# Nanobody substitutions against a phage tail assembly protein

The target was a phage tail assembly protein from Fusobacteriaceae, possibly one domain of it: MKETNETEDKNIEEKAETQPKNIKPKIELKEDKVIVTLGGPITFNGEKIGKIELDFNSITGAEICEAESESLGKFFTPLPDVNYSTAYQAAIAAKASGIPFEAILELKSKDFRVITECTKGFLLG

The starting nanobody, numbered sequentially along its chain, was: QVQLVESGGGSVQAGGSLRLSCAASGNTSSIFIMGWFRQAPGKEREGVAALLISLGYEYYADSVKGRFTVSLDNAKNTVYLQMNSLKPEDTALYYCAAYGSSSGGGGGGRKSTLYWGQGTQVTVSA

All structures and effects on binding here are a model's predictions, presumably sensible but never measured.

## 1. Binder positions 29, 59 and 99

Changing serine 29 to lysine, tyrosine 59 to glutamine and tyrosine 99 to glycine greatly reduced predicted binding. The mutant could not be placed reliably. In the parent, Tyr99 lay against target Leu29, Asp32 and Val34, so glycine may have left a cavity.

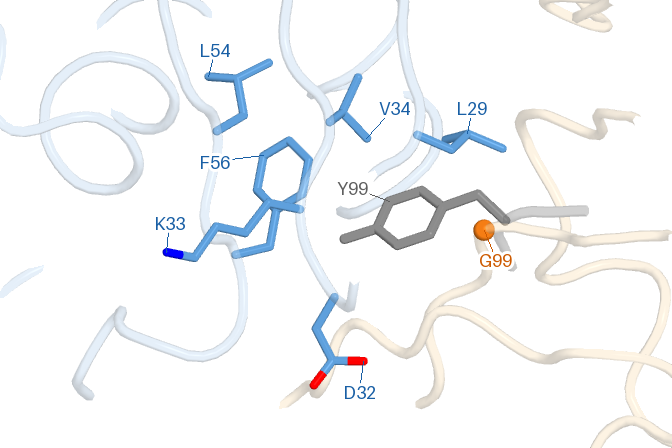
Tyrosine 99 to glycine near target Leu29, Asp32 and Val34, with the old side chain gray, the new orange and the target blue. These views use one predicted model apiece and draw its polar contacts as dashes; the discussion ignores those that don't recur across predictions.

## 2. Binder positions 32, 55 and 57

With phenylalanine 32 to leucine, leucine 55 to phenylalanine and tyrosine 57 to arginine, predicted affinity fell sharply. The pose became uncertain. Phe32 had covered target Cys118, Gly121 and Phe122, and Tyr57 target Pro25, Ile27 and Val114, so either ring may have been missed.

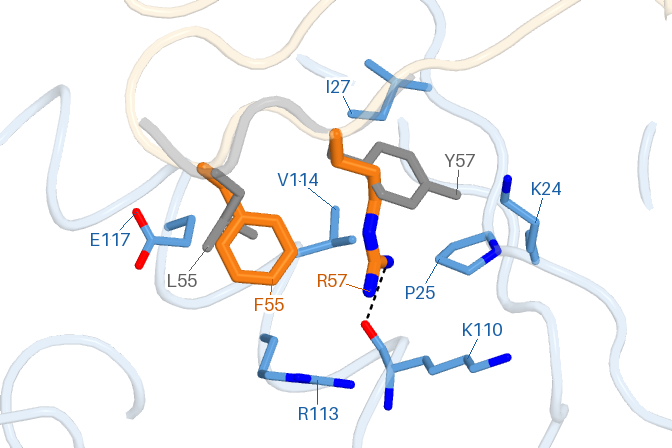
Tyrosine 57 to arginine and leucine 55 to phenylalanine near target Pro25, Ile27 and Glu117.

## 3. Binder position 112

The serine 112 to aspartate mutant ranked worse. Serine's backbone had hydrogen-bonded to target Asn57, but no dependable pose emerged for aspartate. A charge may be costly beside the target's nonpolar Phe122.

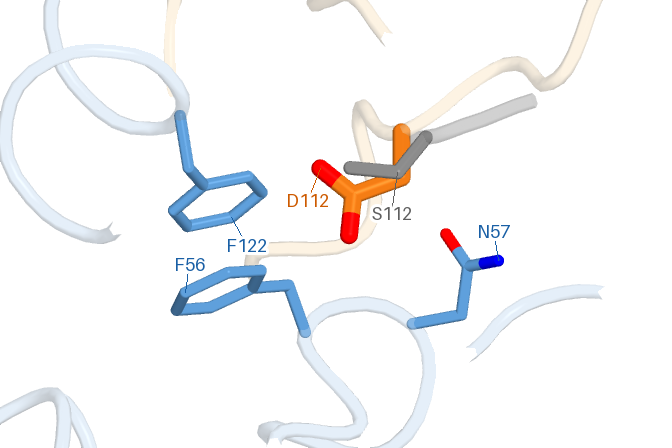
Serine 112 to aspartate near target Phe56, Asn57 and Phe122.

## 4. Binder positions 32, 54 and 112

Combining phenylalanine 32 to leucine, serine 54 to isoleucine and serine 112 to threonine gave a far weaker predicted binder. Its placement was unresolved. Isoleucine lacks the hydroxyl with which Ser54 could hydrogen-bond to target Glu117, though any of the substitutions could have been responsible.

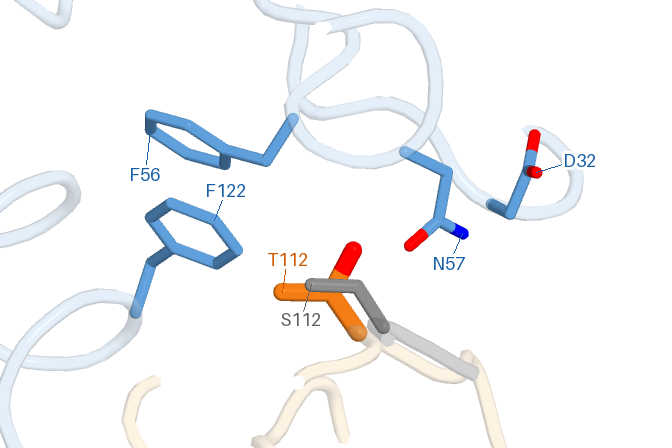
Serine 112 to threonine near target Phe56, Asn57 and Phe122.

## 5. Binder position 112

Changing serine 112 to alanine greatly improved predicted binding, and this mutant became the parent. Alanine kept the backbone hydrogen bond to target Asn57 and added contact with target Phe122, while binder Phe37 reached target Leu29. A small nonpolar group probably suits this site better than a hydroxyl or charge.

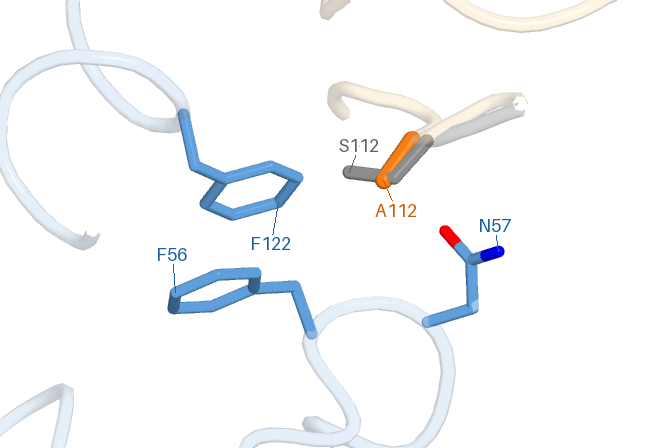
Serine 112 to alanine near target Phe56, Asn57 and Phe122.

## 6. Binder positions 30, 32 and 111

The mutant carrying serine 30 to histidine, phenylalanine 32 to threonine and lysine 111 to tyrosine ranked far worse. His30 met target Gly125 and Tyr111 met target Asn57, but Thr32 only grazed the helix that phenylalanine had covered. Binder Tyr57 also lost its hydrogen bond to target Pro25. These losses presumably outweighed the gains.

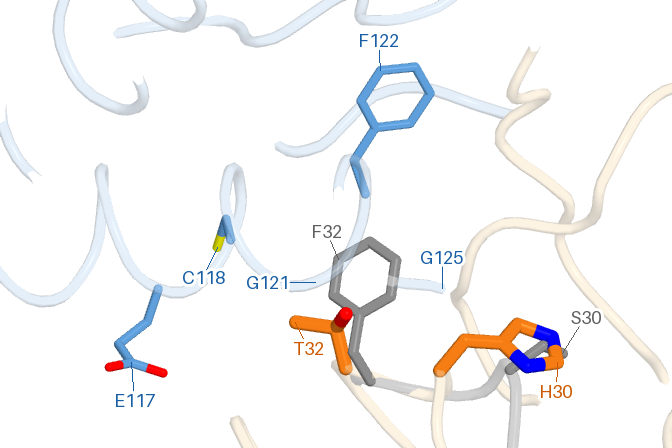
Phenylalanine 32 to threonine and serine 30 to histidine near target Cys118, Phe122 and Gly125.

## 7. Binder positions 34, 99 and 109

Predicted affinity rose with methionine 34 to valine, tyrosine 99 to leucine and glycine 109 to leucine, and all were carried forward. Leu99 still touched target Leu29 and Asp32, but gave up target Val34, Phe56 and the hydrogen bond to Asp32. Neither Val34 nor Leu109 of the binder engaged the target steadily, so the contacts did not explain the gain.

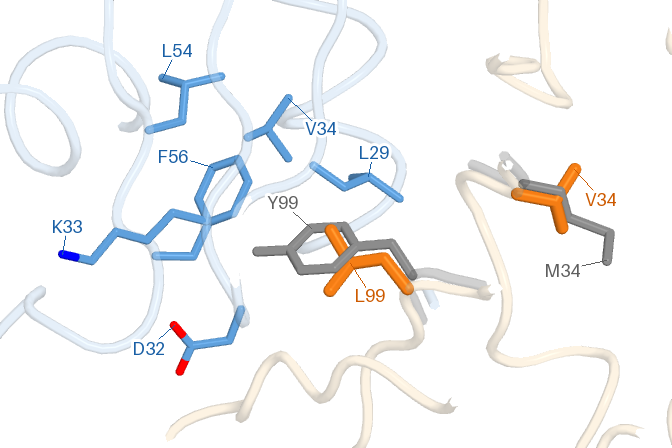
Tyrosine 99 to leucine and methionine 34 to valine, with target Leu29, Asp32 and Val34.

## 8. Binder position 103

Changing serine 103 to arginine left predicted binding essentially unchanged, and the parent was kept. Neither residue had lasting contact with the target, which probably explains the tolerance.

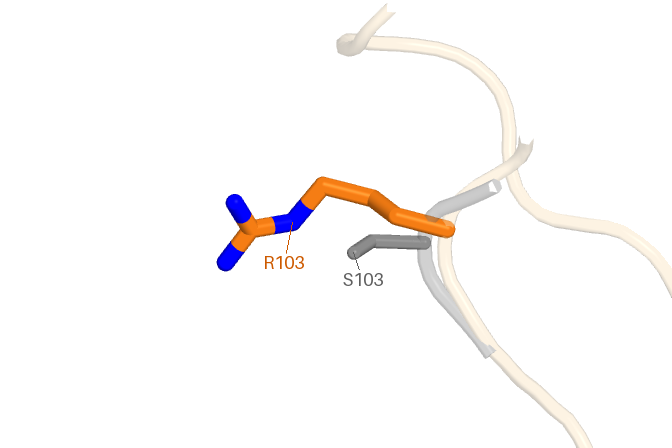
Serine 103 to arginine, with no target residue close enough to draw.

## 9. Binder position 114

The leucine 114 to tyrosine mutant was predicted to bind worse. Leucine had touched target Glu31, whereas tyrosine also reached target Asp32 and Lys33, hydrogen-bonding to the latter's backbone. However, binder Leu99 lost Asp32, suggesting that the larger ring gained contacts at its neighbor's expense.

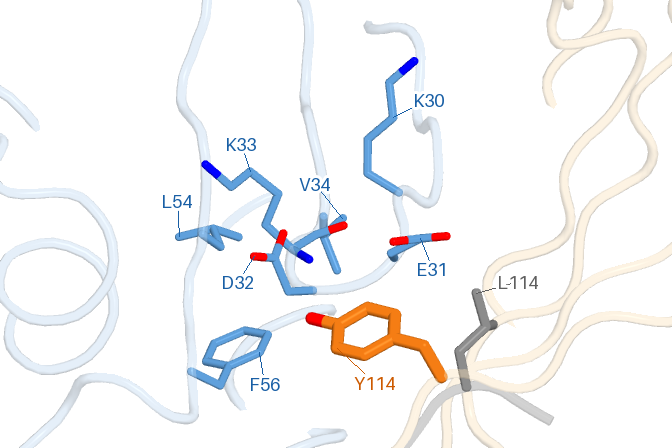
Leucine 114 to tyrosine near target Glu31, Asp32 and Lys33.

## 10. Binder position 111

With lysine 111 to arginine, the mutant ranked about level with the parent and was not adopted. Both positively charged side chains only brushed target Asn57 and Phe122.

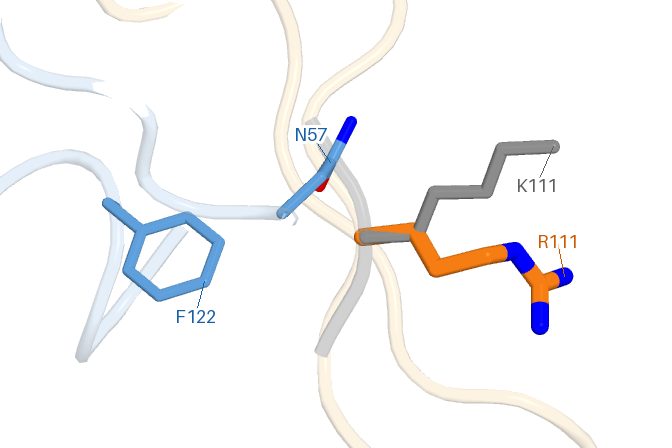
Lysine 111 to arginine near target Asn57 and Phe122.

## 11. Binder positions 57, 58 and 114

Together, tyrosine 57 to glutamate, glutamate 58 to aspartate and leucine 114 to tyrosine reduced predicted binding. Glu57 gave up tyrosine's contacts with target Pro25, Ile27 and Val114. New salt bridges joined binder Asp58 to target Lys24 and binder Arg45 to target Glu31, but apparently did not compensate. Since Tyr114 was already unfavorable alone, the cost of Glu57 remained unclear.

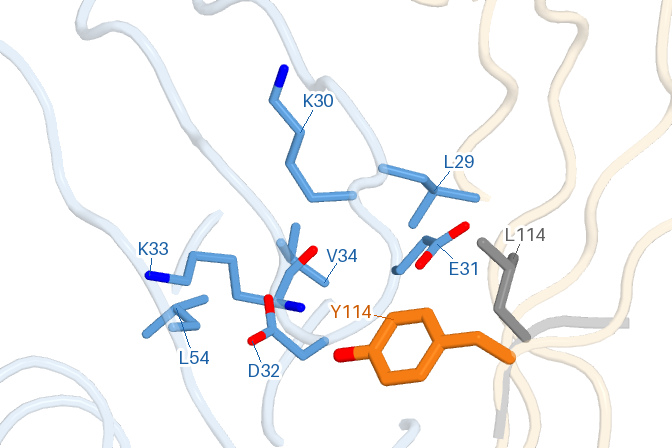
Leucine 114 to tyrosine near target Leu29, Glu31, Asp32 and Lys33.

## 12. Binder positions 52, 58 and 114

Substituting leucine 52 to tyrosine, glutamate 58 to tryptophan and leucine 114 to glutamine produced a mutant expected to be a much weaker binder. No trustworthy pose was found. Leu52 had nestled among target Ile27, Val114, Glu117 and Cys118, where tyrosine may have been too bulky.

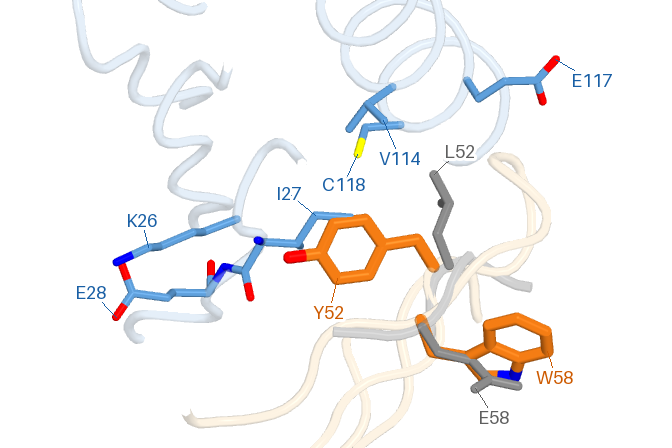
Leucine 52 to tyrosine and glutamate 58 to tryptophan, laid onto the parent's pose near target Lys26, Ile27, Val114 and Cys118.

## 13. Binder position 59

Predicted affinity held steady with tyrosine 59 to arginine, so the parent stayed. Arginine lay against target Lys26 as tyrosine had, perhaps through the carbon stretches of both side chains. Binder Glu58 lost its backbone hydrogen bond to target Lys24 at no evident cost.

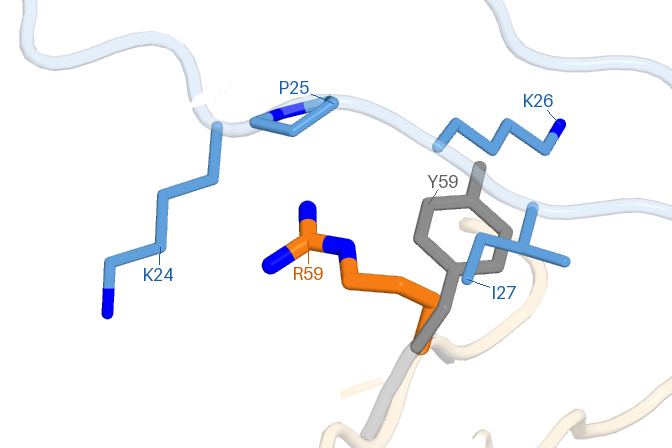
Tyrosine 59 to arginine near target Lys24, Pro25 and Lys26.

## 14. Binder positions 32, 33 and 114

The combination of phenylalanine 32 to leucine, isoleucine 33 to serine and leucine 114 to tyrosine ranked far worse. Its binding mode was uncertain. Ile33 had rested on target Leu29 and Val34, a greasy patch that small, polar serine would probably cover poorly, though the other substitutions were also suspect.

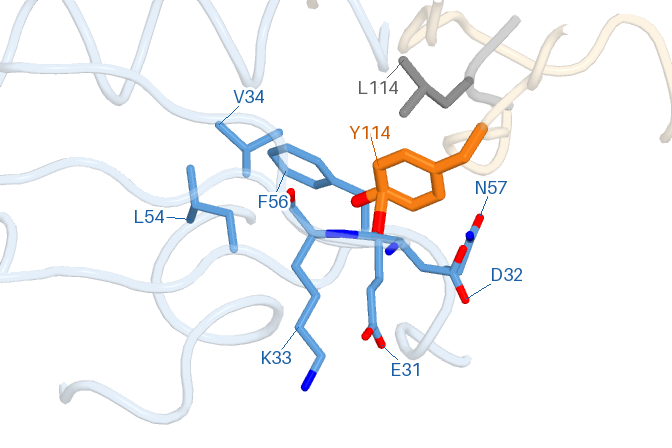
Leucine 114 to tyrosine near target Glu31, Asp32 and Lys33.

## 15. Binder positions 55, 99 and 101

With leucine 55 to aspartate, leucine 99 to tryptophan and serine 101 to aspartate, predicted affinity fell steeply. Asp55 formed a salt bridge with target Arg113 but sat near the like-charged target Glu117. Asp101 lost serine's contact and hydrogen bond with target Phe122. Trp99 spread further along the target, from Leu29 to Val34, without rescuing the mutant.

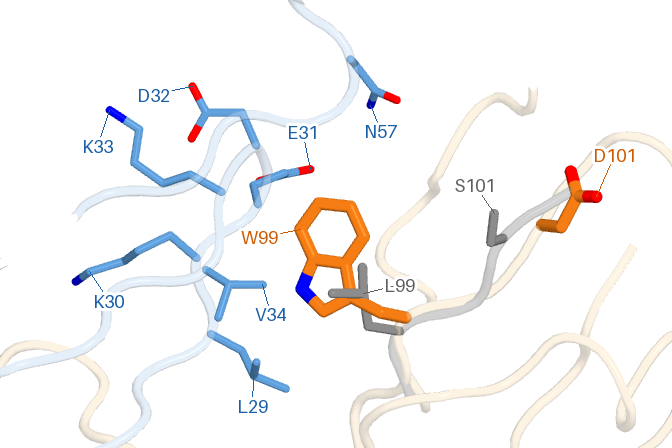
Leucine 99 to tryptophan and serine 101 to aspartate near target Leu29, Asp32, Val34 and Asn57.

## 16. Binder positions 55, 56 and 103

The mutant with leucine 55 to isoleucine, glycine 56 to leucine and serine 103 to arginine was predicted to bind better and became the parent. Ile55 retained target Arg113 and Glu117, while Leu56 and Arg103 made no steady contact. Binder Ala50, Tyr59 and Leu114 gained contact with target Ile27, Pro25 and Leu29, respectively. Arg103 had been neutral alone, so the CDR2 substitutions may have subtly reseated the binder.

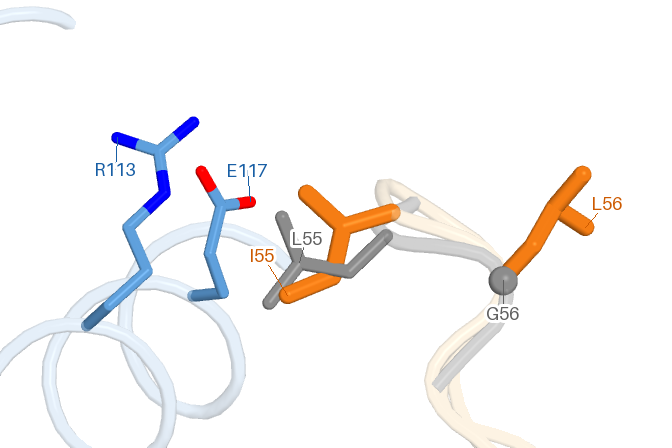
Leucine 55 to isoleucine and glycine 56 to leucine near target Arg113 and Glu117.

## 17. Binder position 58

Changing glutamate 58 to threonine made no real difference to predicted binding, and the parent was retained. The hydrogen bond to target Lys24 survived, presumably because it used the binder's backbone.

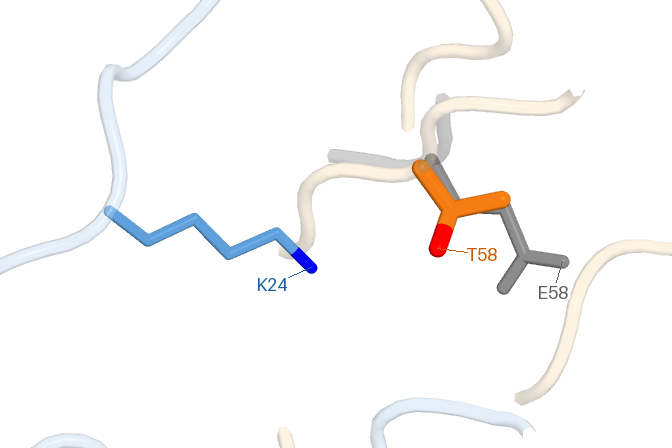
Glutamate 58 to threonine near target Lys24.

## What this target wants

The best design was mutant 16, which ranked far better than the start and had a confidently modelled interface: QVQLVESGGGSVQAGGSLRLSCAASGNTSSIFIVGWFRQAPGKEREGVAALLISILYEYYADSVKGRFTVSLDNAKNTVYLQMNSLKPEDTALYYCAALGSSRGGGGGLRKATLYWGQGTQVTVSA

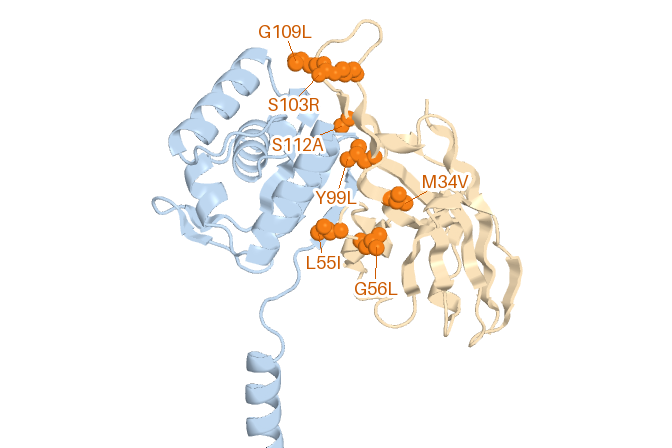
The final complex, with the target pale blue, the binder pale orange and side chains differing from the start as orange spheres.

The predictions favored nonpolar coverage of two target surfaces. Along the strands, binder Ile33, Phe37, Ala50, Leu99 and Leu114 covered target Ile27, Leu29 and Val34. On the helix, binder Phe32 and Ala112 met target Phe122, while Ile55 lay against target Arg113 and Glu117. Binder Leu52 and Tyr57 spanned both surfaces across the final parent's interface, and Leu109 ultimately reached target Thr60 and Ile64. Hydrogen bonds ran from binder Ser54 to target Glu117, and from Ser101 and Arg110 to the backbone of target Phe122.

The clearest preference was for small, nonpolar alanine at binder position 112, with leucine also preferred over tyrosine at 114. Aliphatic residues at 55 and 99 and phenylalanine at 32 appeared favorable, though these were only ever changed alongside other positions. Binder positions 58, 59, 103 and 111 tolerated the single substitutions tried.

The predictions argued against aspartate at 112 and, less directly, against acidic residues at 55, 57 and 101, shrinking 32 or 33, and enlarging 52. Extra contacts or salt bridges did not by themselves make a stronger predicted binder.